User: An isoleucine, the very last residue of the chain, sits in a loop at the edge of the site on this target, a protein listed only as Predicted ORF. Helices with acidic, basic and greasy side chains surround it. The binder is a nanobody.

Target sequence: MARYMREDLRNDLKGINEVAKERGKVTYLEAQGRNGYTGLDEYSSITNRCIRTIKCGTPKECLHAALEWAI

Starting nanobody: QVQLQESGGGLVQPGGSLRLSCAASGSSIRNYLMGWYRQAPGKQREQVATILSDGIAAYADSVKGRFTISRDNAKNTVYLQMNSLKPEDTAVYYCNANPLGGRGSGGGSWGQGTQVTVSS

Predicted structure:
């Protein structure tokens, strides 16, 4: 299973989400492990329901997409 | 708490290059999301580049292919290599550090800025 270490991915996303929150976003990202892939989904901070999938791929591809989402 | 000092700004002709440096002190940047922002007179400050501790980086569309962010954790320094500069890149450039893992508060740490002017 080709996975980025789960703790590193979670910590990076937490930092990215905090920057986005400080810039006024009302959504946040979470990563979900899948069979051989990572899914990066956007959630409403108000309802905590999934809005859409931002990226499916490797952990690194998902972190890159998360950084672009936060810019 | 981390303190940031930018350097490397100056006057350059269109098409030229500059390399900005951001020296950090007070804490290691190993666990920080580092970024470069810029603000032109009369405009809102915008993020131009950001980089994670392991080197994964992202860029604003306006600078992709021209600017490269890099970090040297051993030197506690972040760089912005700016190539093919245009007059539209004229701004004060700021370095920013936000803790990863959500440990920070108050929007992270900012440097004082360095002026970049691209003019004939």
């Amino acid at each position: 299973m080709a996975r980025y270490m789960r703790e590193d991915l979670r910590n990076d996303l937490k930092g990215i989400n905090e920057v986005a929150k400080e810039r006024g976003k009302v959504t946040y990202l979470e990563a979900q492990g899948r069979n051989g892939y990572t899914g990066l989904d956007e959630y409403s901070s108000i309802t905590n329901r999934c809005i859409r999938t931002i990226k499916c791929g490797t952990p690194k591809e998902c972190l890159h997409a998360a950084l672009e989402w936060a810019i | 708490q981390v303190q940031l000092q930018e350097s490397g700004g100056g006057l350059v002709q269109p098409g030229g290059s500059l390399r900005l440096s951001c020296a950090a002190s007070g804490s290691s940047i190993r666990n920080y999301l580092m970024g470069w922002y810029r603000q032109a007179p009369g405009k809102q400050r915008e993020q131009v580049a950001t980089i994670l501790s392991d080197g994964i980086a992202a860029y604003a569309d306006s600078v992709k292919g021209r600017f490269t962010i890099s970090r040297d954790n051993a030197k506690n320094t972040v760089y912005l290599q700016m190539n093919s500069l245009k007059p539209e890149d004229t701004a004060v450039y700021y370095c920013n550090a936000n803790p990863l893992g959500g440990r920070g508060s108050g929007g992270g740490s900012w440097g004082q800025g360095t002026q970049v002017t691209v003019s004939s």

How should I read the comparisons?

Reply: Structures and binding effects alike are computed here, not measured, and whether any of these nanobodies really binds is unknown. Each candidate is compared with the parent, the best design so far, and replaces it only if predicted to bind better. In the starting model, CDR2 lies over the target's K60, L63, H64, L67 and I71, while CDR3 meets N11, V19 and E22.

User: Take I56Y in CDR2, with G104A and S105G in CDR3.

Reply: Computed binding goes up, so all three substitutions enter the parent. I56 rested on the target's K60, L63 and H64. Y56 lies against H64, L67 and E68 and hydrogen-bonds to E68, which isoleucine's side chain cannot do. That may help, but the whole pose also shifts, and D54 now pairs with K60. Positions 104 and 105 have no steady contact before or after.

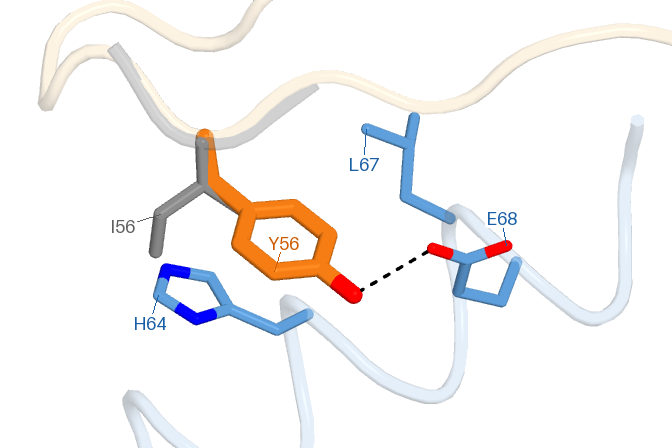
Close-up of I56Y, with the old side chain gray, the new one orange and the target's H64, L67 and E68 blue. These views use one predicted model apiece and draw its polar contacts as dashes; the text counts only contacts that most of the models share.

User: Next, Y59W beside CDR2's tip, plus L100G and G101T in CDR3.

Reply: Predicted affinity is far lower, and the parent stays. L100 sat against the target's D12, G15 and I16; G100 only grazes N11 and D12. Glycine has no side chain to fill that space, a likely part of the loss. T101 makes slight contact with K14, and W59 meets I71 as weakly as Y59 did. The three changes cannot be separated.

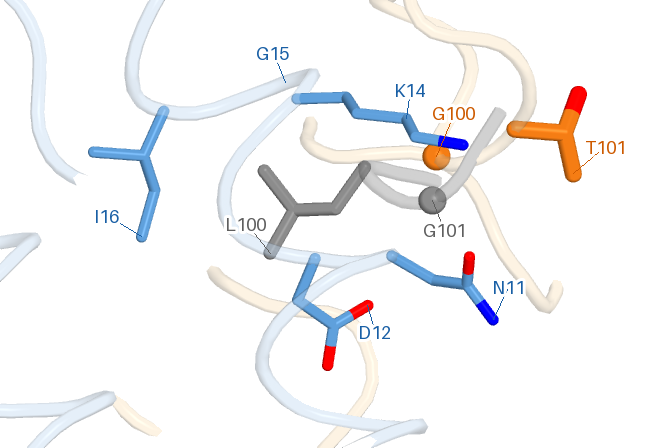
Close-up of L100G and G101T near the target's N11, D12, K14, G15 and I16.

User: What about Y56I with L100G?

Reply: The modelled interface deteriorates badly, so neither is kept. I56 returns to K60, L63 and H64 on the target and gives up the hydrogen bond to E68, while G100 again leaves little contact, now with N11 and G15. Losing a polar partner for E68 and a greasy side chain in CDR3 together plausibly explains the drop, though not how much each costs.

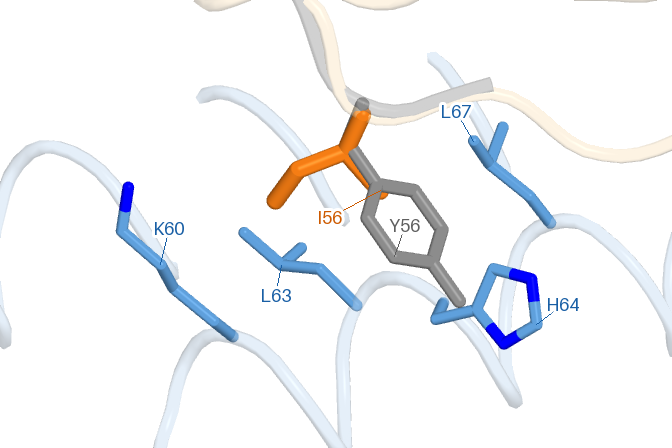
Close-up of Y56I near the target's K60, L63, H64 and L67.

User: Now A58V in CDR2 and N98R at the start of CDR3.

Reply: This pair is expected to enhance affinity and becomes part of the parent. V58 touches the same target residues as A58 did: L67, E68 and I71. The bigger change is at 98, where N98 merely brushed V19; R98 rests on V19 and forms a salt bridge with E22. A positive charge facing an acidic residue is a reasonable explanation, but valine's share is unknown.

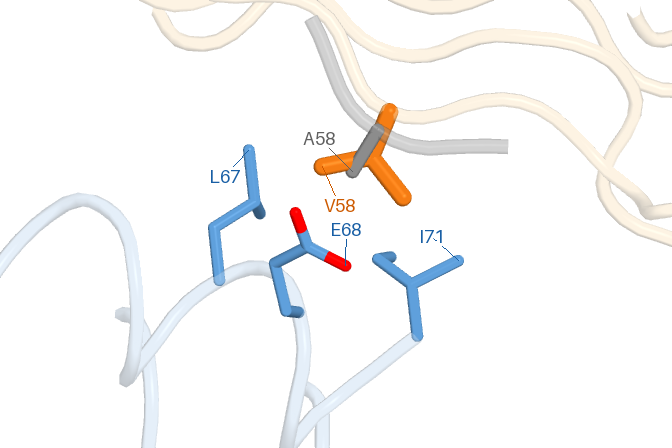
Close-up of A58V near the target's L67, E68 and I71.

User: Suppose CDR2 takes D54S, Y56I and V58A together.

Reply: Computed binding falls sharply, and the parent is unchanged. D54 had a salt bridge with the target's K60 and a hydrogen bond to H64; S54 has no steady contact. I56 loses E68, and A58 no longer reaches I71. Serine carries no charge to answer K60, which may contribute, but the pose moves and all three changes are mixed together.

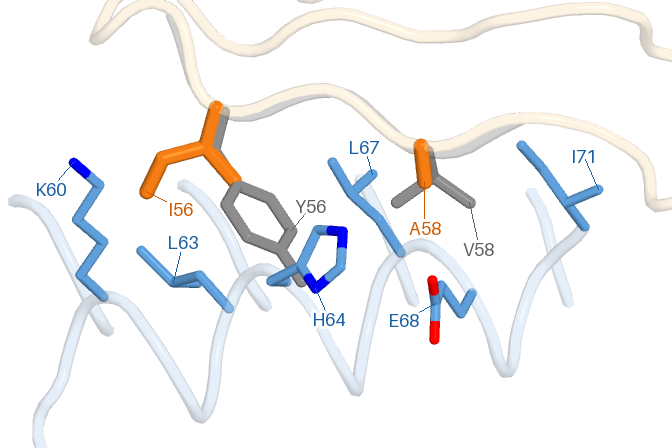
Close-up of Y56I and V58A near the target's K60, L63, H64, L67, E68 and I71.

User: And D54Y with L100V?

Reply: It is expected to reduce affinity by a large margin, so it is dropped. Y54 turns to the target's Y4 and abandons both K60 and H64. V100 keeps D12 but loses G15 and I16, along with a backbone hydrogen bond to G15. The missing negative charge at 54 and the smaller side chain at 100 could each matter.

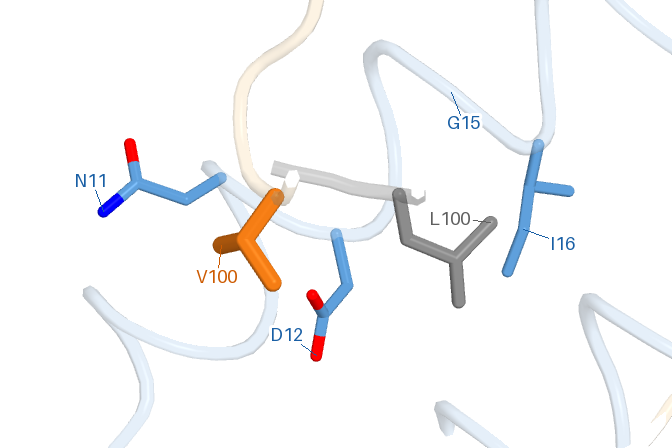
Close-up of L100V near the target's N11, D12, G15 and I16.

User: The next candidate carries L33H in CDR1, Y56S in CDR2 and G105M in CDR3.

Reply: Predicted affinity is much lower, and the parent holds. The model cannot place this nanobody reliably, so there are no new contacts to interpret. In the parent, L33 rests on the target's L67, Y56 contacts H64 and E68, and G105 hardly meets E18. Histidine is more polar than leucine, a poorer match for L67, but that is only one possible factor.

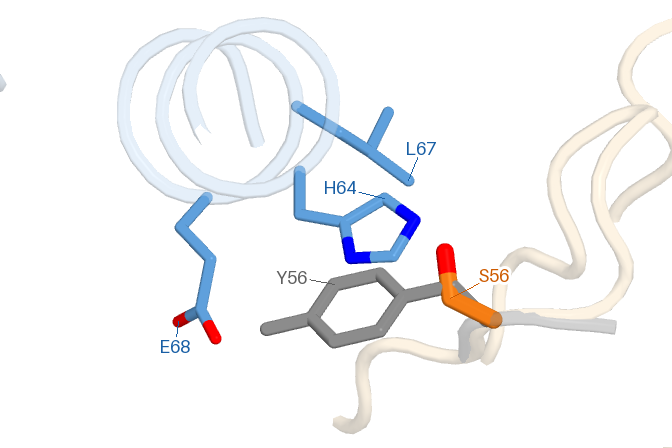
Close-up of Y56S near the target's H64, L67 and E68.

User: Try S53G in CDR2 and R103Y in CDR3.

Reply: Computed binding is about level with the parent, which therefore stays. S53 had no steady target contact, nor does G53. R103 only grazed E18, and Y103 loses even that. With so little at stake at either position, a flat result is unsurprising, although T50 does lose its contact with the target's L67.

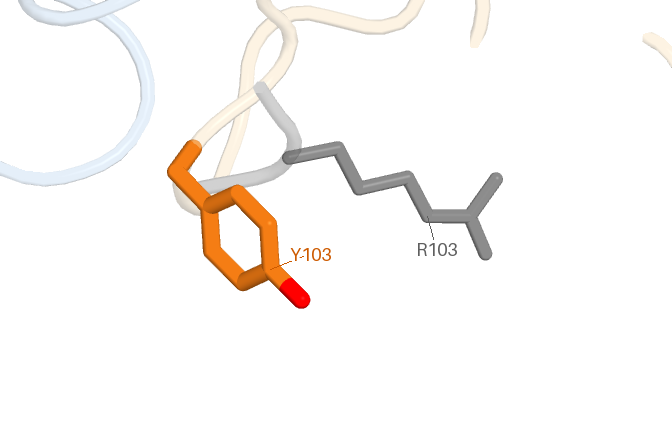
Close-up of R103Y, with no target residue close enough to be drawn.

User: Then V58L, L100Y and R103N.

Reply: The modelled interface deteriorates strongly, and nothing is carried forward. L58 keeps V58's contacts with L67, E68 and I71, and N103 still only skims E18. The visible change is at 100: Y100 retains D12 and the backbone hydrogen bond to G15, but its side chain no longer rests on G15 or I16. Tyrosine's bulk may fit there less well than leucine.

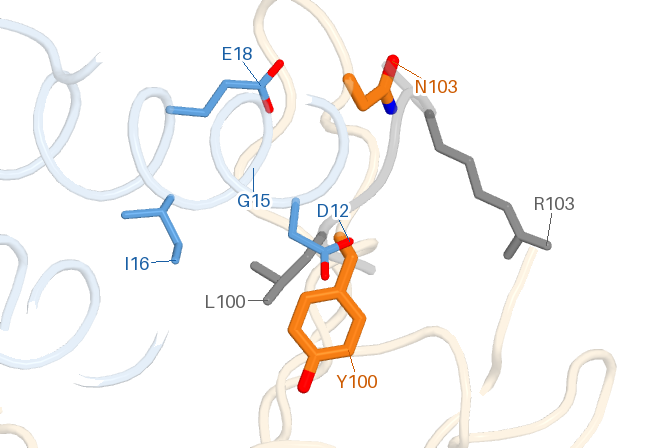
Close-up of L100Y and R103N near the target's D12, G15, I16 and E18.

User: How about small changes among greasy residues, L33V in CDR1 and L52I in CDR2?

Reply: Small as they look, predicted affinity is far lower, and both are set aside. V33 loses L33's contact with the target's L67, plausibly because valine is shorter. I52 still touches L63 and L67, as L52 did. The backbone hydrogen bond from L100 to G15 also disappears, so the damage reaches beyond the altered positions.

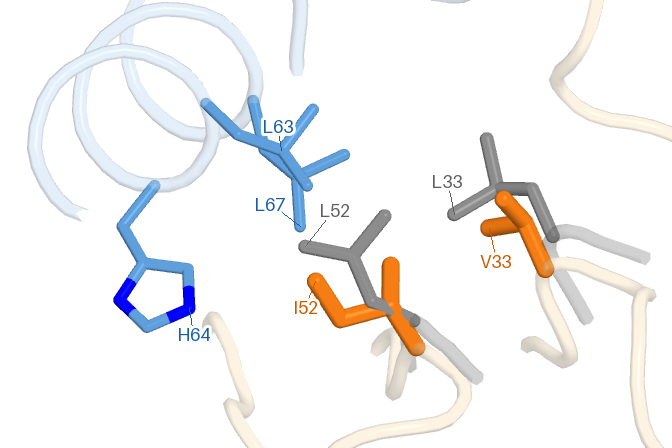
Close-up of L52I and L33V near the target's L63, H64 and L67.

User: What if L52G comes with L100K?

Reply: Computed binding goes down, plainly, so the parent remains. K100 gains a salt bridge with the target's D8 and touches N11 and D12, but gives up G15 and I16. G52 loses L63 and only brushes L67. The new charge pairing evidently does not make up for the whole change; the lost greasy contact at both positions is a likely reason.

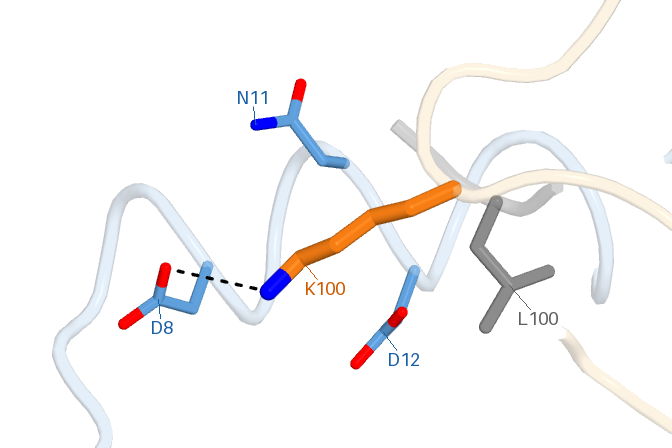
Close-up of L100K near the target's D8, N11 and D12.

User: Now isoleucine at three places: Y56I, V58I and L100I.

Reply: Expect much weaker affinity; none is kept. No trustworthy placement emerges, so the new contacts are unknown. The parent's Y56 hydrogen-bonds to the target's E68, V58 covers L67, E68 and I71, and L100 meets D12, G15 and I16. Isoleucine cannot supply tyrosine's hydrogen bond, but that need not be the whole story.

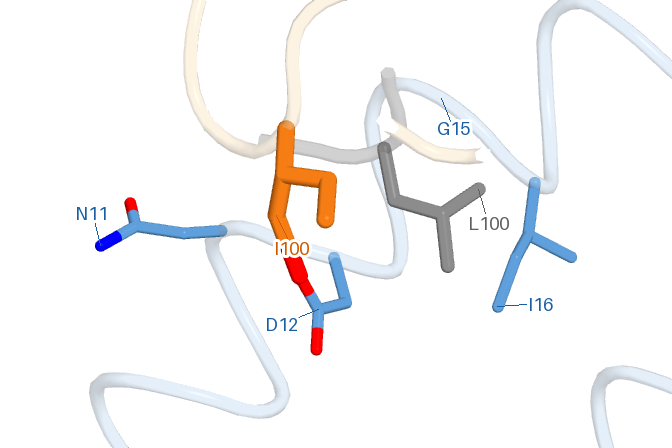
Close-up of L100I near the target's N11, D12, G15 and I16.

User: Consider G102P and G108S, both in CDR3.

Reply: The modelled interface improves, and both substitutions join the parent. P102 loses G102's backbone hydrogen bond to the target's N11 and only skims N11 and K14, while position 108 has no steady contact either way. Elsewhere, R98 now also rests on G15, A104 meets K14, and G106 makes a backbone hydrogen bond to E18. Proline stiffens the chain, which may favor this loop shape, but that is tentative.

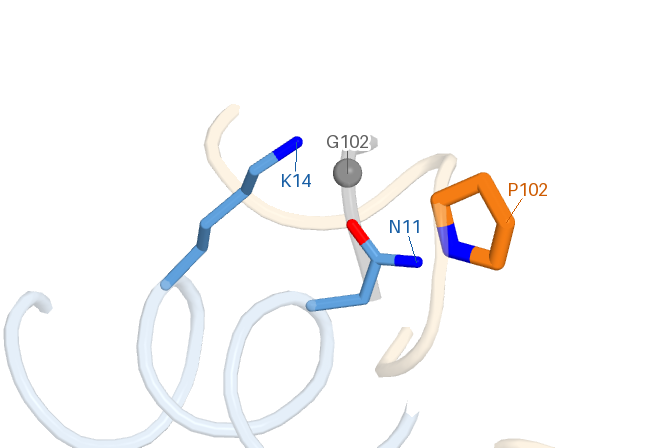
Close-up of G102P near the target's N11 and K14.

User: From there, Y56I, P102G and G105S?

Reply: Predicted affinity drops a long way, and the parent survives. Again the model finds no dependable arrangement. What was at stake is Y56's contact with the target's H64 and E68, and the faint touches of P102 on N11 and K14 and of G105 on E18. Losing tyrosine's polar group fits the result, but the other two changes may share the blame.

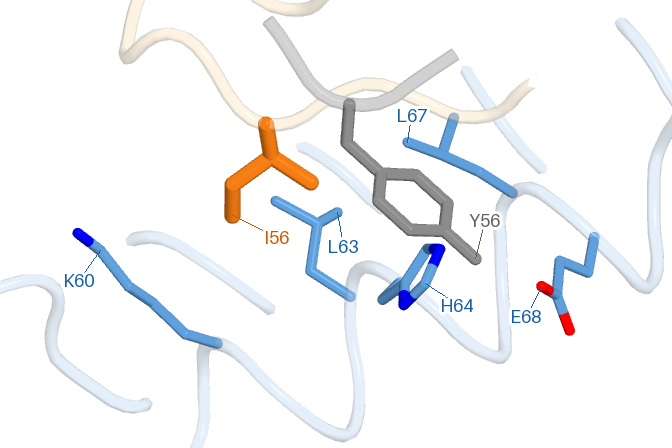
Close-up of Y56I near the target's K60, L63, H64, L67 and E68.

User: And L100I with G106T?

Reply: It is expected to reduce affinity, a clear loss though not among the steepest, and is not adopted. I100 touches the target's D12 and I16 but not G15, which L100 covered. T106 barely meets E18, and the backbone hydrogen bonds from 106 and 107 to E18 are both gone. Threonine's added bulk may disturb that stretch.

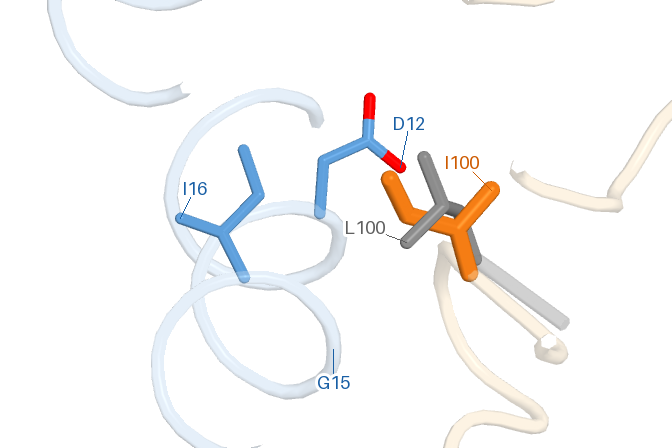
Close-up of L100I near the target's D12, G15 and I16.

User: Next, L33R in CDR1 and G101P in CDR3.

Reply: Computed binding drops steeply, so the parent stands. R33 still lies on the target's L67, but a charged group is a poor match for a greasy one. P101 swaps a backbone hydrogen bond to D12 for contact with D8. The pose shifts, and R98 loses its contact with G15 and its salt bridge with E18, so the causes are entangled.

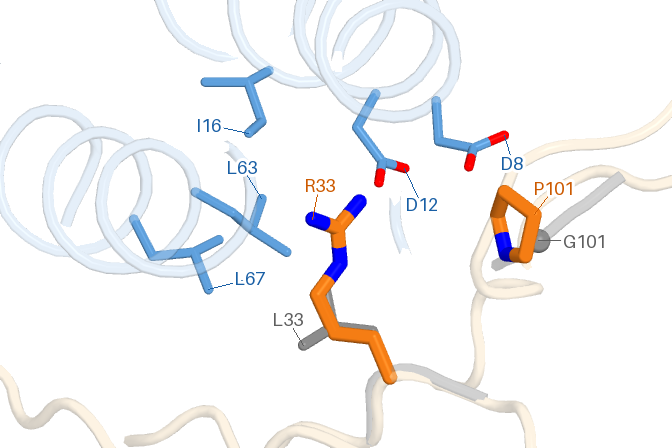
Close-up of L33R and G101P near the target's D8, D12, I16, L63 and L67.

User: What of D54Y, R98K and G101P?

Reply: Predicted affinity is lower, and the parent is retained. Y54 keeps a hydrogen bond to the target's H64 but not the salt bridge with K60, since tyrosine lacks the negative charge. K98 still pairs with E18 but no longer with E22. P101 loses the backbone hydrogen bond to D12, and those from 106 and 107 to E18 vanish too.

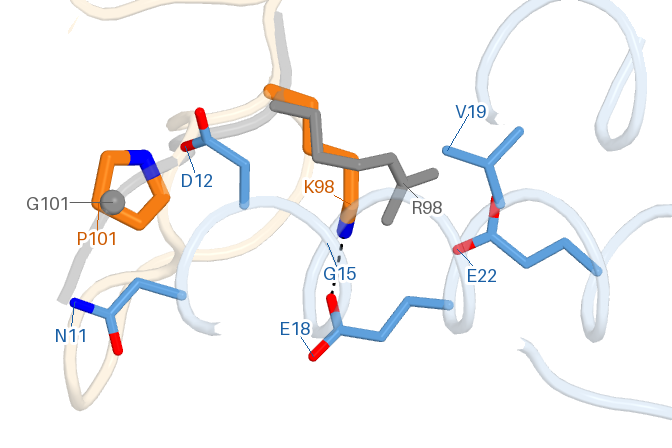
Close-up of R98K and G101P near the target's N11, D12, G15, E18, V19 and E22.

User: And Y56L with A104L?

Reply: The modelled interface deteriorates severely; neither substitution is taken up. L56 still rests on the target's H64 but loses E68 entirely, as a side chain without a polar group might. L104 loses A104's contact with K14, and the backbone hydrogen bonds to E18 go as well.

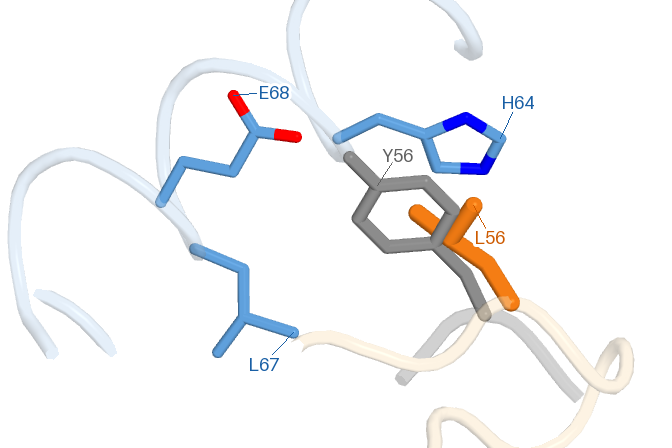
Close-up of Y56L near the target's H64, L67 and E68.

User: So which design stands as the best?

Reply: The parent carrying I56Y, A58V, N98R, G102P, G104A, S105G and G108S. It is predicted to bind far better than the starting nanobody.

Best design: QVQLQESGGGLVQPGGSLRLSCAASGSSIRNYLMGWYRQAPGKQREQVATILSDGYAVYADSVKGRFTISRDNAKNTVYLQMNSLKPEDTAVYYCNARPLGPRAGGGSSWGQGTQVTVSS

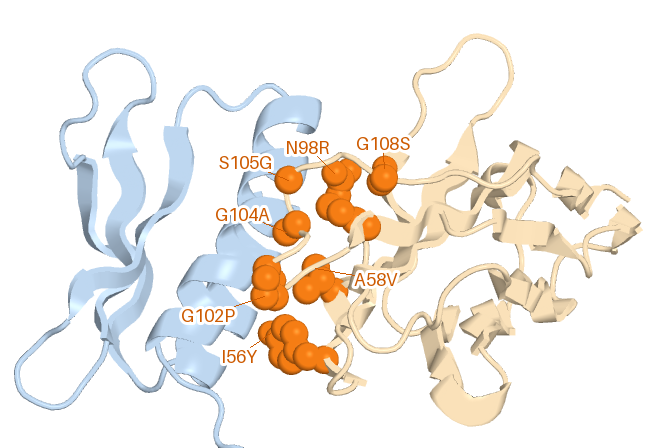
The whole complex, target pale blue and nanobody pale orange, with the side chains that differ from the start as orange spheres.

User: What does this target want from a binder?

Reply: The predictions favor a greasy center edged by matched charges. On the nanobody, L33, L52 and V58 cover the target's L63, L67 and I71. Keep 33 and 52 greasy, and leucine in particular: even the close swaps L33V and L52I, made together, are predicted to cost a lot. Valine at 58 arrives with a gain, and candidates with alanine, leucine or isoleucine there do worse, always alongside other changes.

Position 56 favors tyrosine, which can touch H64 and hydrogen-bond to E68; isoleucine, leucine and serine all appear in far weaker candidates. Position 54 favors aspartate, facing K60 and H64. Position 98 favors arginine, facing E18 and E22; lysine keeps only part of that pairing.

In CDR3, leucine at 100 suits the surface around D12 and G15. Glycine, valine, isoleucine, tyrosine and lysine all come with losses, though never alone. Glycines at 101, 106 and 107 supply backbone hydrogen bonds to D12 and E18, so avoid bulk at 101 and 106, where it was tried. Proline at 102 looks favorable, but its effect is not isolated. Position 103 seems more forgiving, since R103Y with S53G changes little.